# Side-chain substitutions in a minibinder against a Flavobacteriaceae cytochrome c

Target, cytochrome c (possibly one domain of the protein): MDRGSKLYRKNCVVCHGKNGTGKGKRIPPLAQSDYLLNNIDKSIRGIKYGLKGEIMVNGVTYDKVMKPSGLTDPEITDIMNFILNSWDNTTETLITVETVKKVIKQ

Starting minibinder, 92 residues: SIQNDELLSRFQRLLAGKISSKLPDSFNDWVERNYSPSFSFDELVSKIFDFMASPSFRNLVISLLGDEDEADDFLGNLADEFDLIAQDIDNQ

Modelled complex:
Amino acid sequence: MDRGSKLYRKNCVVCHGKNGTGKGKRIPPLAQSDYLLNNIDKSIRGIKYGLKGEIMVNGVTYDKVMKPSGLTDPEITDIMNFILNSWDNTTETLITVETVKKVIKQ
Amino acid sequence: SIQNDELLSRFQRLLAGKISSKLPDSFNDWVERNYSPSFSFDELVSKIFDFMASPSFRNLVISLLGDEDEADDFLGNLADEFDLIAQDIDNQ
Repeated sequence: MDRGSKLYRKNCVVCHGKNGTGKGKRIPPLAQSDYLLNNIDKSIRGIKYGLKGEIMVNGVTYDKVMKPSGLTDPEITDIMNFILNSWDNTTETLITVETVKKVIKQ
Repeated sequence: SIQNDELLSRFQRLLAGKISSKLPDSFNDWVERNYSPSFSFDELVSKIFDFMASPSFRNLVISLLGDEDEADDFLGNLADEFDLIAQDIDNQ
């Protein structure tokens, strides 16, 4: 079983959905998300340390607070690679644990 | 608020129709410990998603179904059904 898909189901699916489509106007999509794809470091920071404040995803404003995940750097790496390569997200981008380690709290 | 009362009632009923009475019991305990009448509707919706995503609730579902993958599938479906309830109330 893909480690990233299992971690996504455990840690993300309740909020972001099985297909990464989010929940209405409250929880942004990850599938085809311009925010995610253009802001990989900010997305990693959100998983690692949480996300607060307004963001715009595909022209829609979201202001839901996302809590820190509590996941390790290798687990975050696996989840991000699953997300970045799922649901026709456009990139064959693979991030490394080193990339995740370099993301610091702001 | 009237929306909060409806959300709590409809989610309680949604849980009561599922695999075990332990699910609505767990939610009732959570409400006693965590709910405030001062929550906005959006705050309450967000906190119920957090309840469904909590390790304690996940562990309860795992214990009832006997399998982590089945539990995570159940929780995802439950969250989708809850979202439909929240959207319906929003549209009133």

The site combined a helical stretch of the target, including Arg9, Lys10 and Val14, with loops bearing Lys18, Lys23, Arg26, Ile27, Lys64 and Lys67. The starting binder met this largely basic surface with acidic residues on helices 3 and 5, hydrophobic residues such as Phe49 and Ala53, and Arg58 on helix 4.

All structures and effects described here were computed, and none was confirmed by experiment. Each variant was compared with its parent, the best design up to that point. Substitutions always refer to the binder.

## Q12R and M52L

Together, Q12R and M52L left predicted binding about the same. Binder position 12, on helix 1, had no lasting target contact as either residue. On helix 3, Leu52 only grazed target Val14, as Met52 had. The starting design remained the parent.

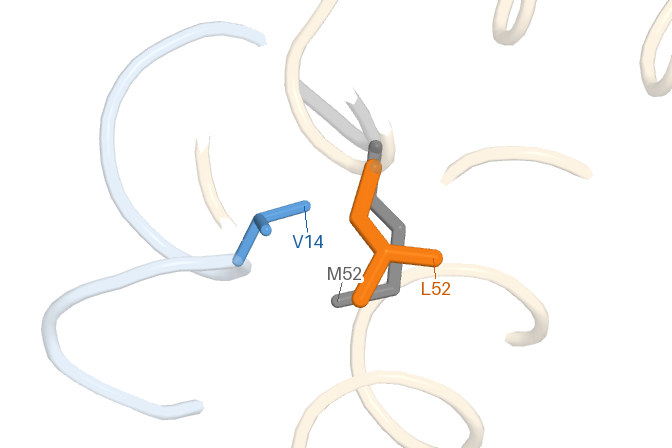
M52L beside target Val14, with the old side chain in gray, the new one in orange and target residues in blue. Each close-up shows one of several predicted models, with close polar atoms joined by dashes; the text follows the consensus of the predictions, so the two can differ.

## D83Y

D83Y, on helix 5, was predicted to be neutral. Asp83 had rested against target Lys23. The larger tyrosine hydrogen-bonded to that residue's backbone and lay against Lys23, Gly24 and Arg26. Target Arg26 gained a hydrogen bond from binder Ser46 but lost its salt bridge with Asp90, so gains and losses may have cancelled. The parent was unchanged.

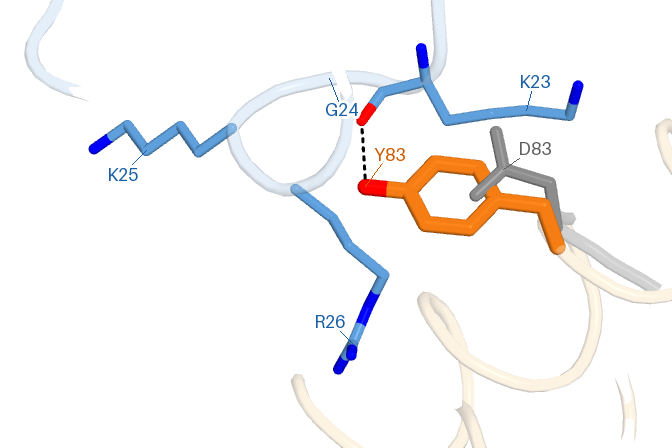
D83Y with target Lys23, Gly24, Lys25 and Arg26.

## D72E

With D72E, the modelled interaction stayed much as it was. Asp72 on helix 5 had leaned on target Arg9, and the longer glutamate added a salt bridge. Binder Asp73 also paired with Arg9, and Asp69 gained a backbone hydrogen bond to it. Because Asp69 already balanced that charge, further partners perhaps offered little. Asp72 was retained.

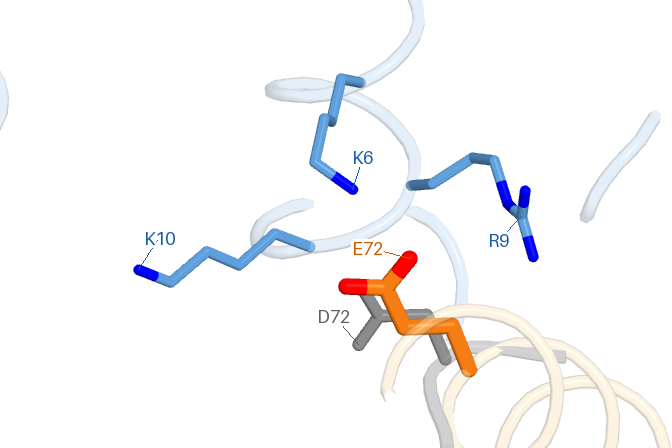
D72E near target Lys6, Arg9 and Lys10.

## N77D

N77D was predicted to boost binding. Asn77 on helix 5 had no persistent target contact, whereas the similarly sized but charged aspartate formed a salt bridge with target Lys18. Binder Asp73 also settled against Lys18 and made a backbone hydrogen bond with it. The gain probably came from recruiting a lysine that had lacked a partner. This variant became the parent.

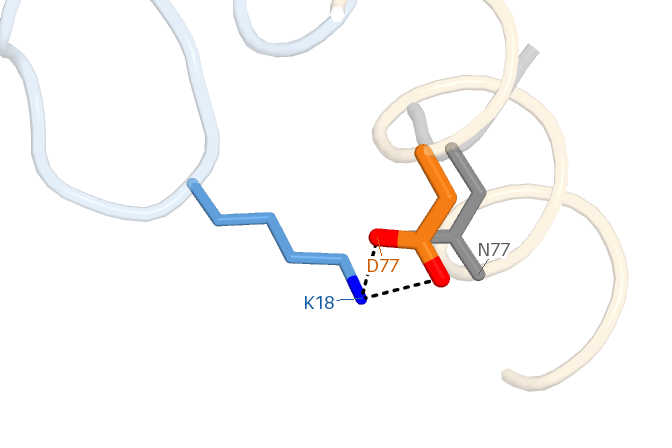
N77D and target Lys18.

## F49W

Predicted binding was much weaker with F49W. Phe49 on helix 3 had nestled against target Lys23 and Ile27, and tryptophan kept those contacts while also reaching Arg26. The contacts alone did not explain the drop, though the larger ring may have fitted poorly. The substitution was discarded.

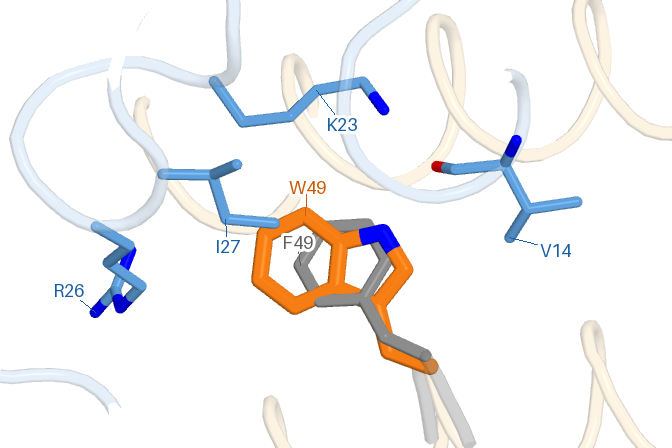
F49W among target Val14, Lys23, Arg26 and Ile27.

## F49K

F49K was predicted to be very harmful. The model no longer placed the binder reliably, so no new contacts could be read. Lysine plausibly removed the ring's hydrophobic fit against target Lys23 and Ile27 while bringing positive charge to a basic surface. Phe49 stayed.

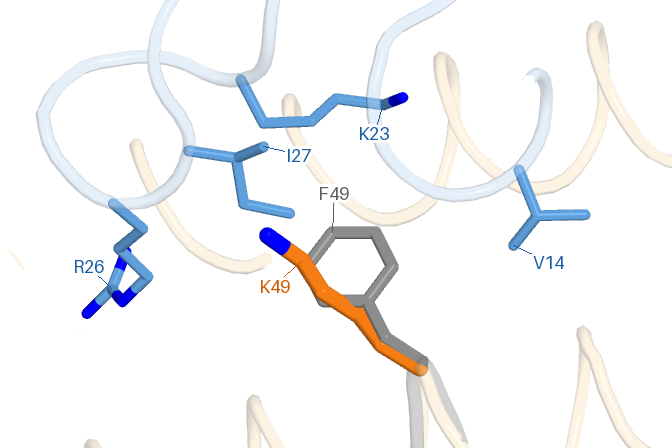
F49K laid onto the parent's pose, with target Val14, Lys23, Arg26 and Ile27.

## M52V

The modelled interaction got weaker with M52V. Valine sat more fully against target Val14 than methionine had, so lost contact was not the explanation. Its branching next to the backbone suits helices less well than methionine or leucine, which may have mattered in helix 3. Met52 was kept.

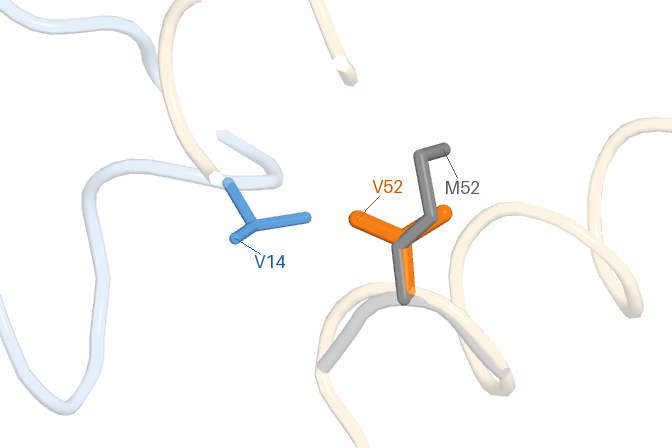
M52V next to target Val14.

## V45W

V45W was predicted to diminish binding sharply. Val45 on helix 3 had touched target Arg26, while tryptophan spread across Arg26, Ile27 and Lys64. Binder Phe49 traded Ile27 for Val14, and Asp73 lost its backbone hydrogen bond to Lys18. The bulky ring seems to have displaced a useful neighbor, and it was not carried forward.

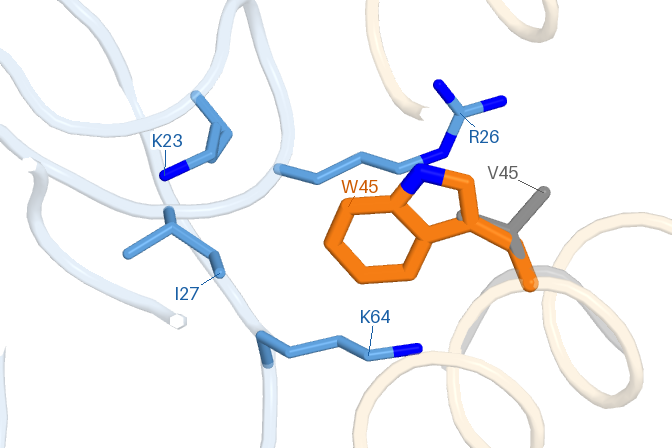
V45W with target Lys23, Arg26, Ile27 and Lys64.

## L75A and D83Y

Predicted binding was stronger when L75A and D83Y were combined on helix 5. Ala75, like Leu75, merely brushed target Val14. Tyr83 again hydrogen-bonded to the Lys23 backbone and covered Lys23, Gly24 and Arg26. Binder Asp42 and Ser46 gained hydrogen bonds with Arg26, while the Asp90 salt bridge to Arg26 and the Asp73 backbone bond to Lys18 disappeared.

D83Y alone had been neutral in an earlier parent, and L75A was never tried alone, so neither could be credited separately. Both entered the new parent.

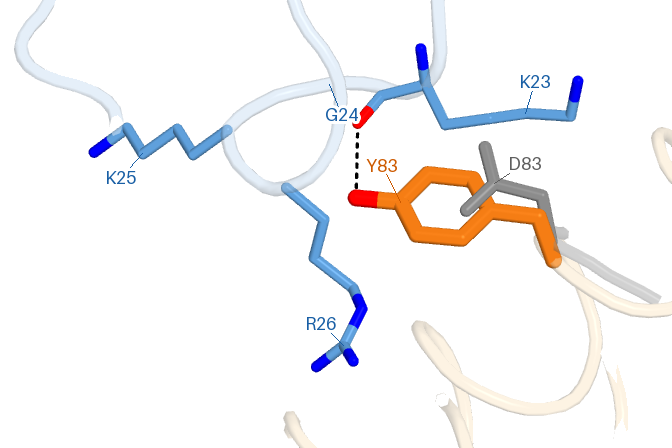
D83Y, from the double substitution, with target Lys23, Gly24, Lys25 and Arg26.

## F49Q

F49Q made the modelled interaction far weaker. Glutamine only skimmed target Val14, Cys15, Lys23 and Ile27, losing the ring's close fit. Binder Tyr83 shifted its hydrogen bond from the Lys23 backbone to that of Gly24, and Arg26 exchanged hydrogen bonds with Asp42 and Ser46 for the Asp90 salt bridge. With the tryptophan and lysine results, this suggested a need for both hydrophobicity and a particular size. Phe49 remained.

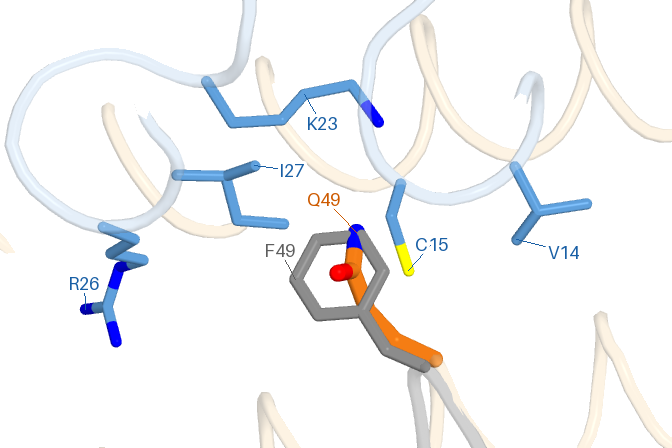
F49Q among target Val14, Cys15, Lys23, Arg26 and Ile27.

## D42Q

D42Q was predicted to be harmful. In this parent, Asp42 on helix 3 formed salt bridges with target Arg26 and Lys64. Neutral glutamine could still hydrogen-bond to Arg26 but made neither bridge, and binder Tyr83 lost contact with Gly24. Hydrogen bonding apparently could not replace the charge, so Asp42 was kept.

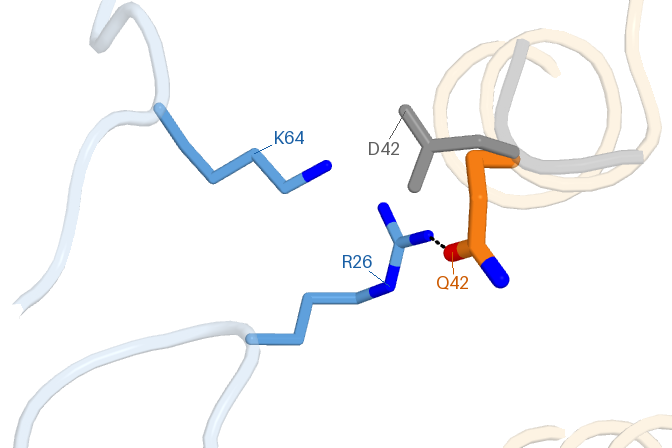
D42Q with target Arg26 and Lys64.

## A53D

Predicted binding became much weaker with A53D. On helix 3, both alanine and aspartate lay against target Val14, but aspartate put a carboxylate beside a hydrocarbon side chain, probably at a cost in lost hydration. Binder Arg58 gained hydrogen bonds to the Arg9 and Lys10 backbone, Ser46 switched from Arg26 to Lys64, and Asp42 lost its backbone bond with Arg26. The parent kept Ala53.

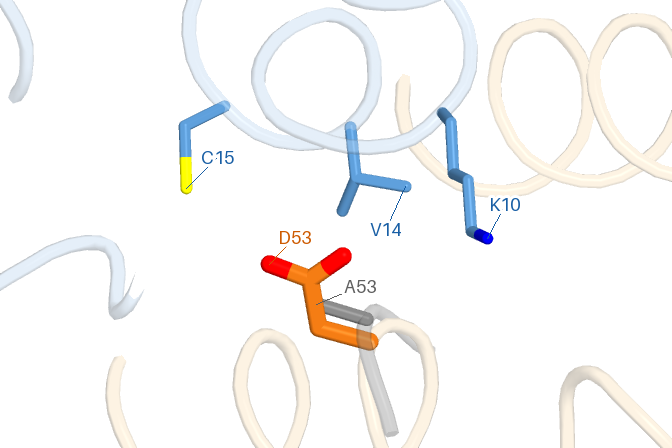
A53D near target Lys10, Val14 and Cys15.

## R58F

R58F was predicted to diminish binding greatly. Arg58 on helix 4 had lain against target Lys10 despite their like charges. Phenylalanine removed that apparent clash, yet left no dependable model of the complex. Arginine's long, flexible chain may have contributed more than its charge cost, though the cause was unresolved. Arg58 stayed.

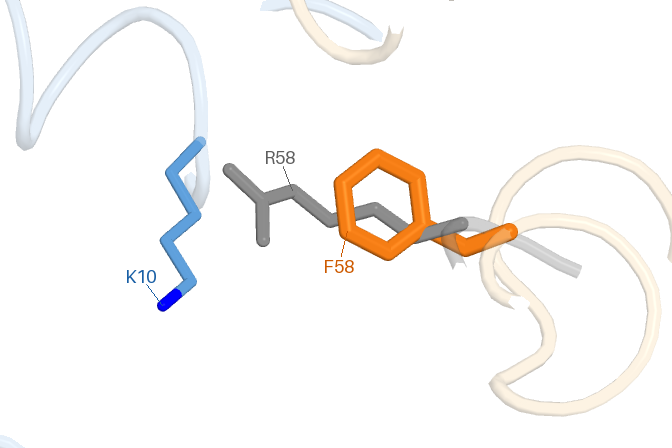
R58F beside target Lys10.

## A86V

A86V was predicted to be helpful. Ala86 on helix 5 had made no regular target contact, and valine just reached target Arg26. That arginine gained a hydrogen bond from binder Tyr83 and recovered the Asp90 salt bridge, while losing its Val45 contact, its Ser46 hydrogen bond and its backbone bond with Asp42. The benefit may have come from this shift toward helix 5 more than from valine's light touch. The variant became the parent.

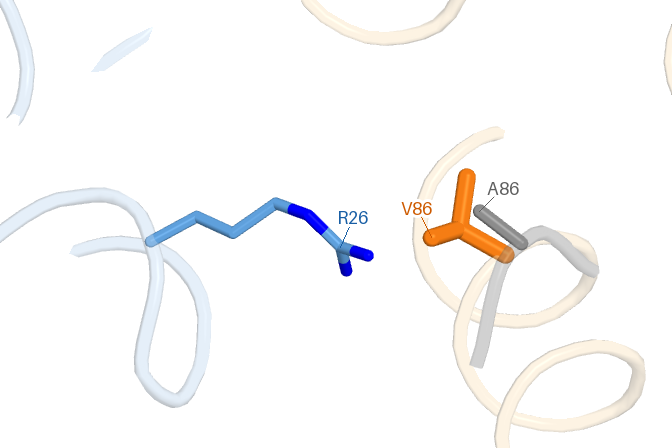
A86V and target Arg26.

## D80P

With D80P, predicted binding was weaker. Asp80 had formed a salt bridge with target Lys23, which proline scarcely contacted. Proline also lacks a backbone amide hydrogen and may have distorted helix 5. New contacts from binder Val45 to Arg26, Phe49 to Cys15 and Met52 to Val14 evidently did not compensate. Asp80 was retained.

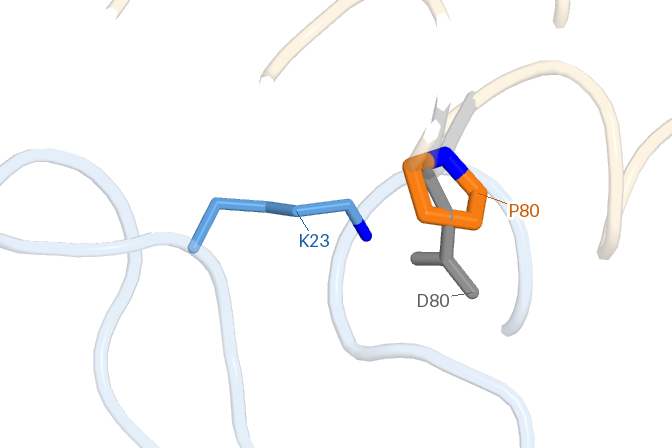
D80P next to target Lys23.

## M52Y and R58E

The pair M52Y and R58E made the modelled interaction much weaker, and the binder's position became uncertain. Tyrosine added bulk where Met52 had grazed target Val14, while glutamate reversed the charge facing Lys10. Either or both could have been responsible, although the result echoed the earlier loss of Arg58. Neither was adopted.

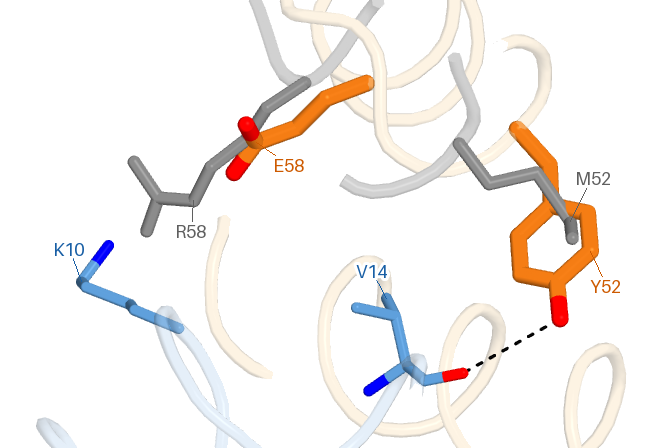
M52Y and R58E with target Lys10 and Val14.

## D42E

D42E was predicted to be harmless, with no clear gain. Glutamate kept the salt bridge to target Arg26 but lost the one to Lys64. Alongside D42Q, this suggested that negative charge near Arg26 mattered more than side-chain length. The parent was unchanged.

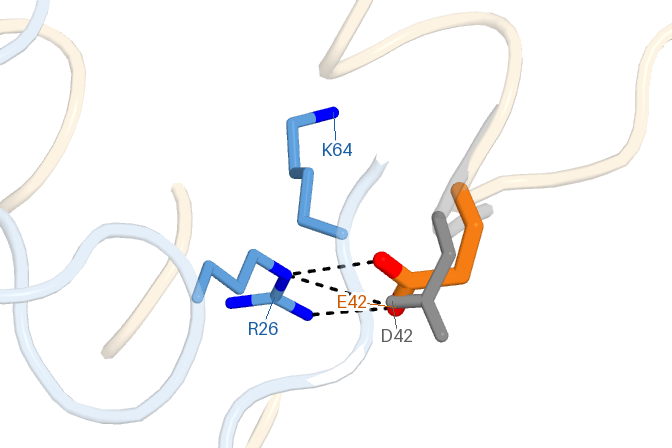
D42E with target Arg26 and Lys64.

## The final design

The best design carried L75A, N77D, D83Y and A86V, all on helix 5. Its interface was modelled with confidence, and its predicted binding was far stronger than that of the starting design.

Final sequence: SIQNDELLSRFQRLLAGKISSKLPDSFNDWVERNYSPSFSFDELVSKIFDFMASPSFRNLVISLLGDEDEADDFAGDLADEFYLIVQDIDNQ

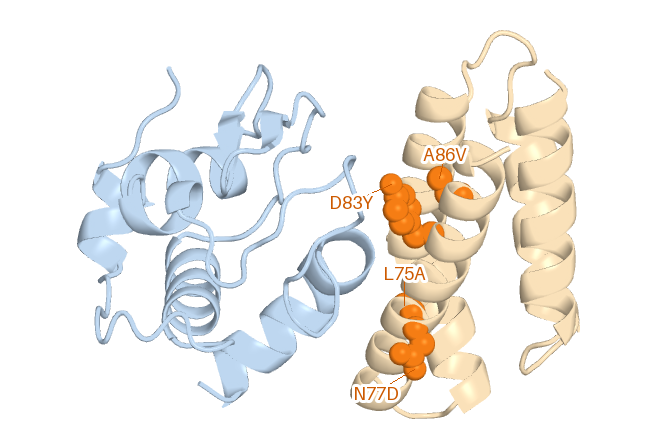
The whole final complex, with the target in pale blue, the binder in pale orange and side chains that differ from the start as orange spheres.

## What this target wants from a binder

The predictions favored a closely fitted hydrophobic center, with binder Phe49 against target Lys23 and Ile27, and small Ala53 and Ala79 against Val14. Methionine or leucine suited position 52.

Around that center, they favored acids facing the target's basic residues: Asp73 and Asp77 at Lys18, Asp80 at Lys23, and aspartate or glutamate at position 42 near Arg26. Binder Asp50, Asp69 and Asp90 also formed salt bridges, with Lys67, Lys6 and Arg9, and Arg26 respectively, but were never substituted. Tyr83, adopted with Ala75, covered the target loop from Lys23 to Arg26, with Val86 alongside. Arg58 appeared worth keeping despite its charge.

The predictions disfavored tryptophan at positions 45 and 49, lysine or glutamine at 49, valine at 52, an acid at 53, loss of charge at 42 and proline at 80. Extra contacts alone were a poor guide: engaging the unpaired Lys18 was predicted to help, whereas adding partners for Arg9 made little difference.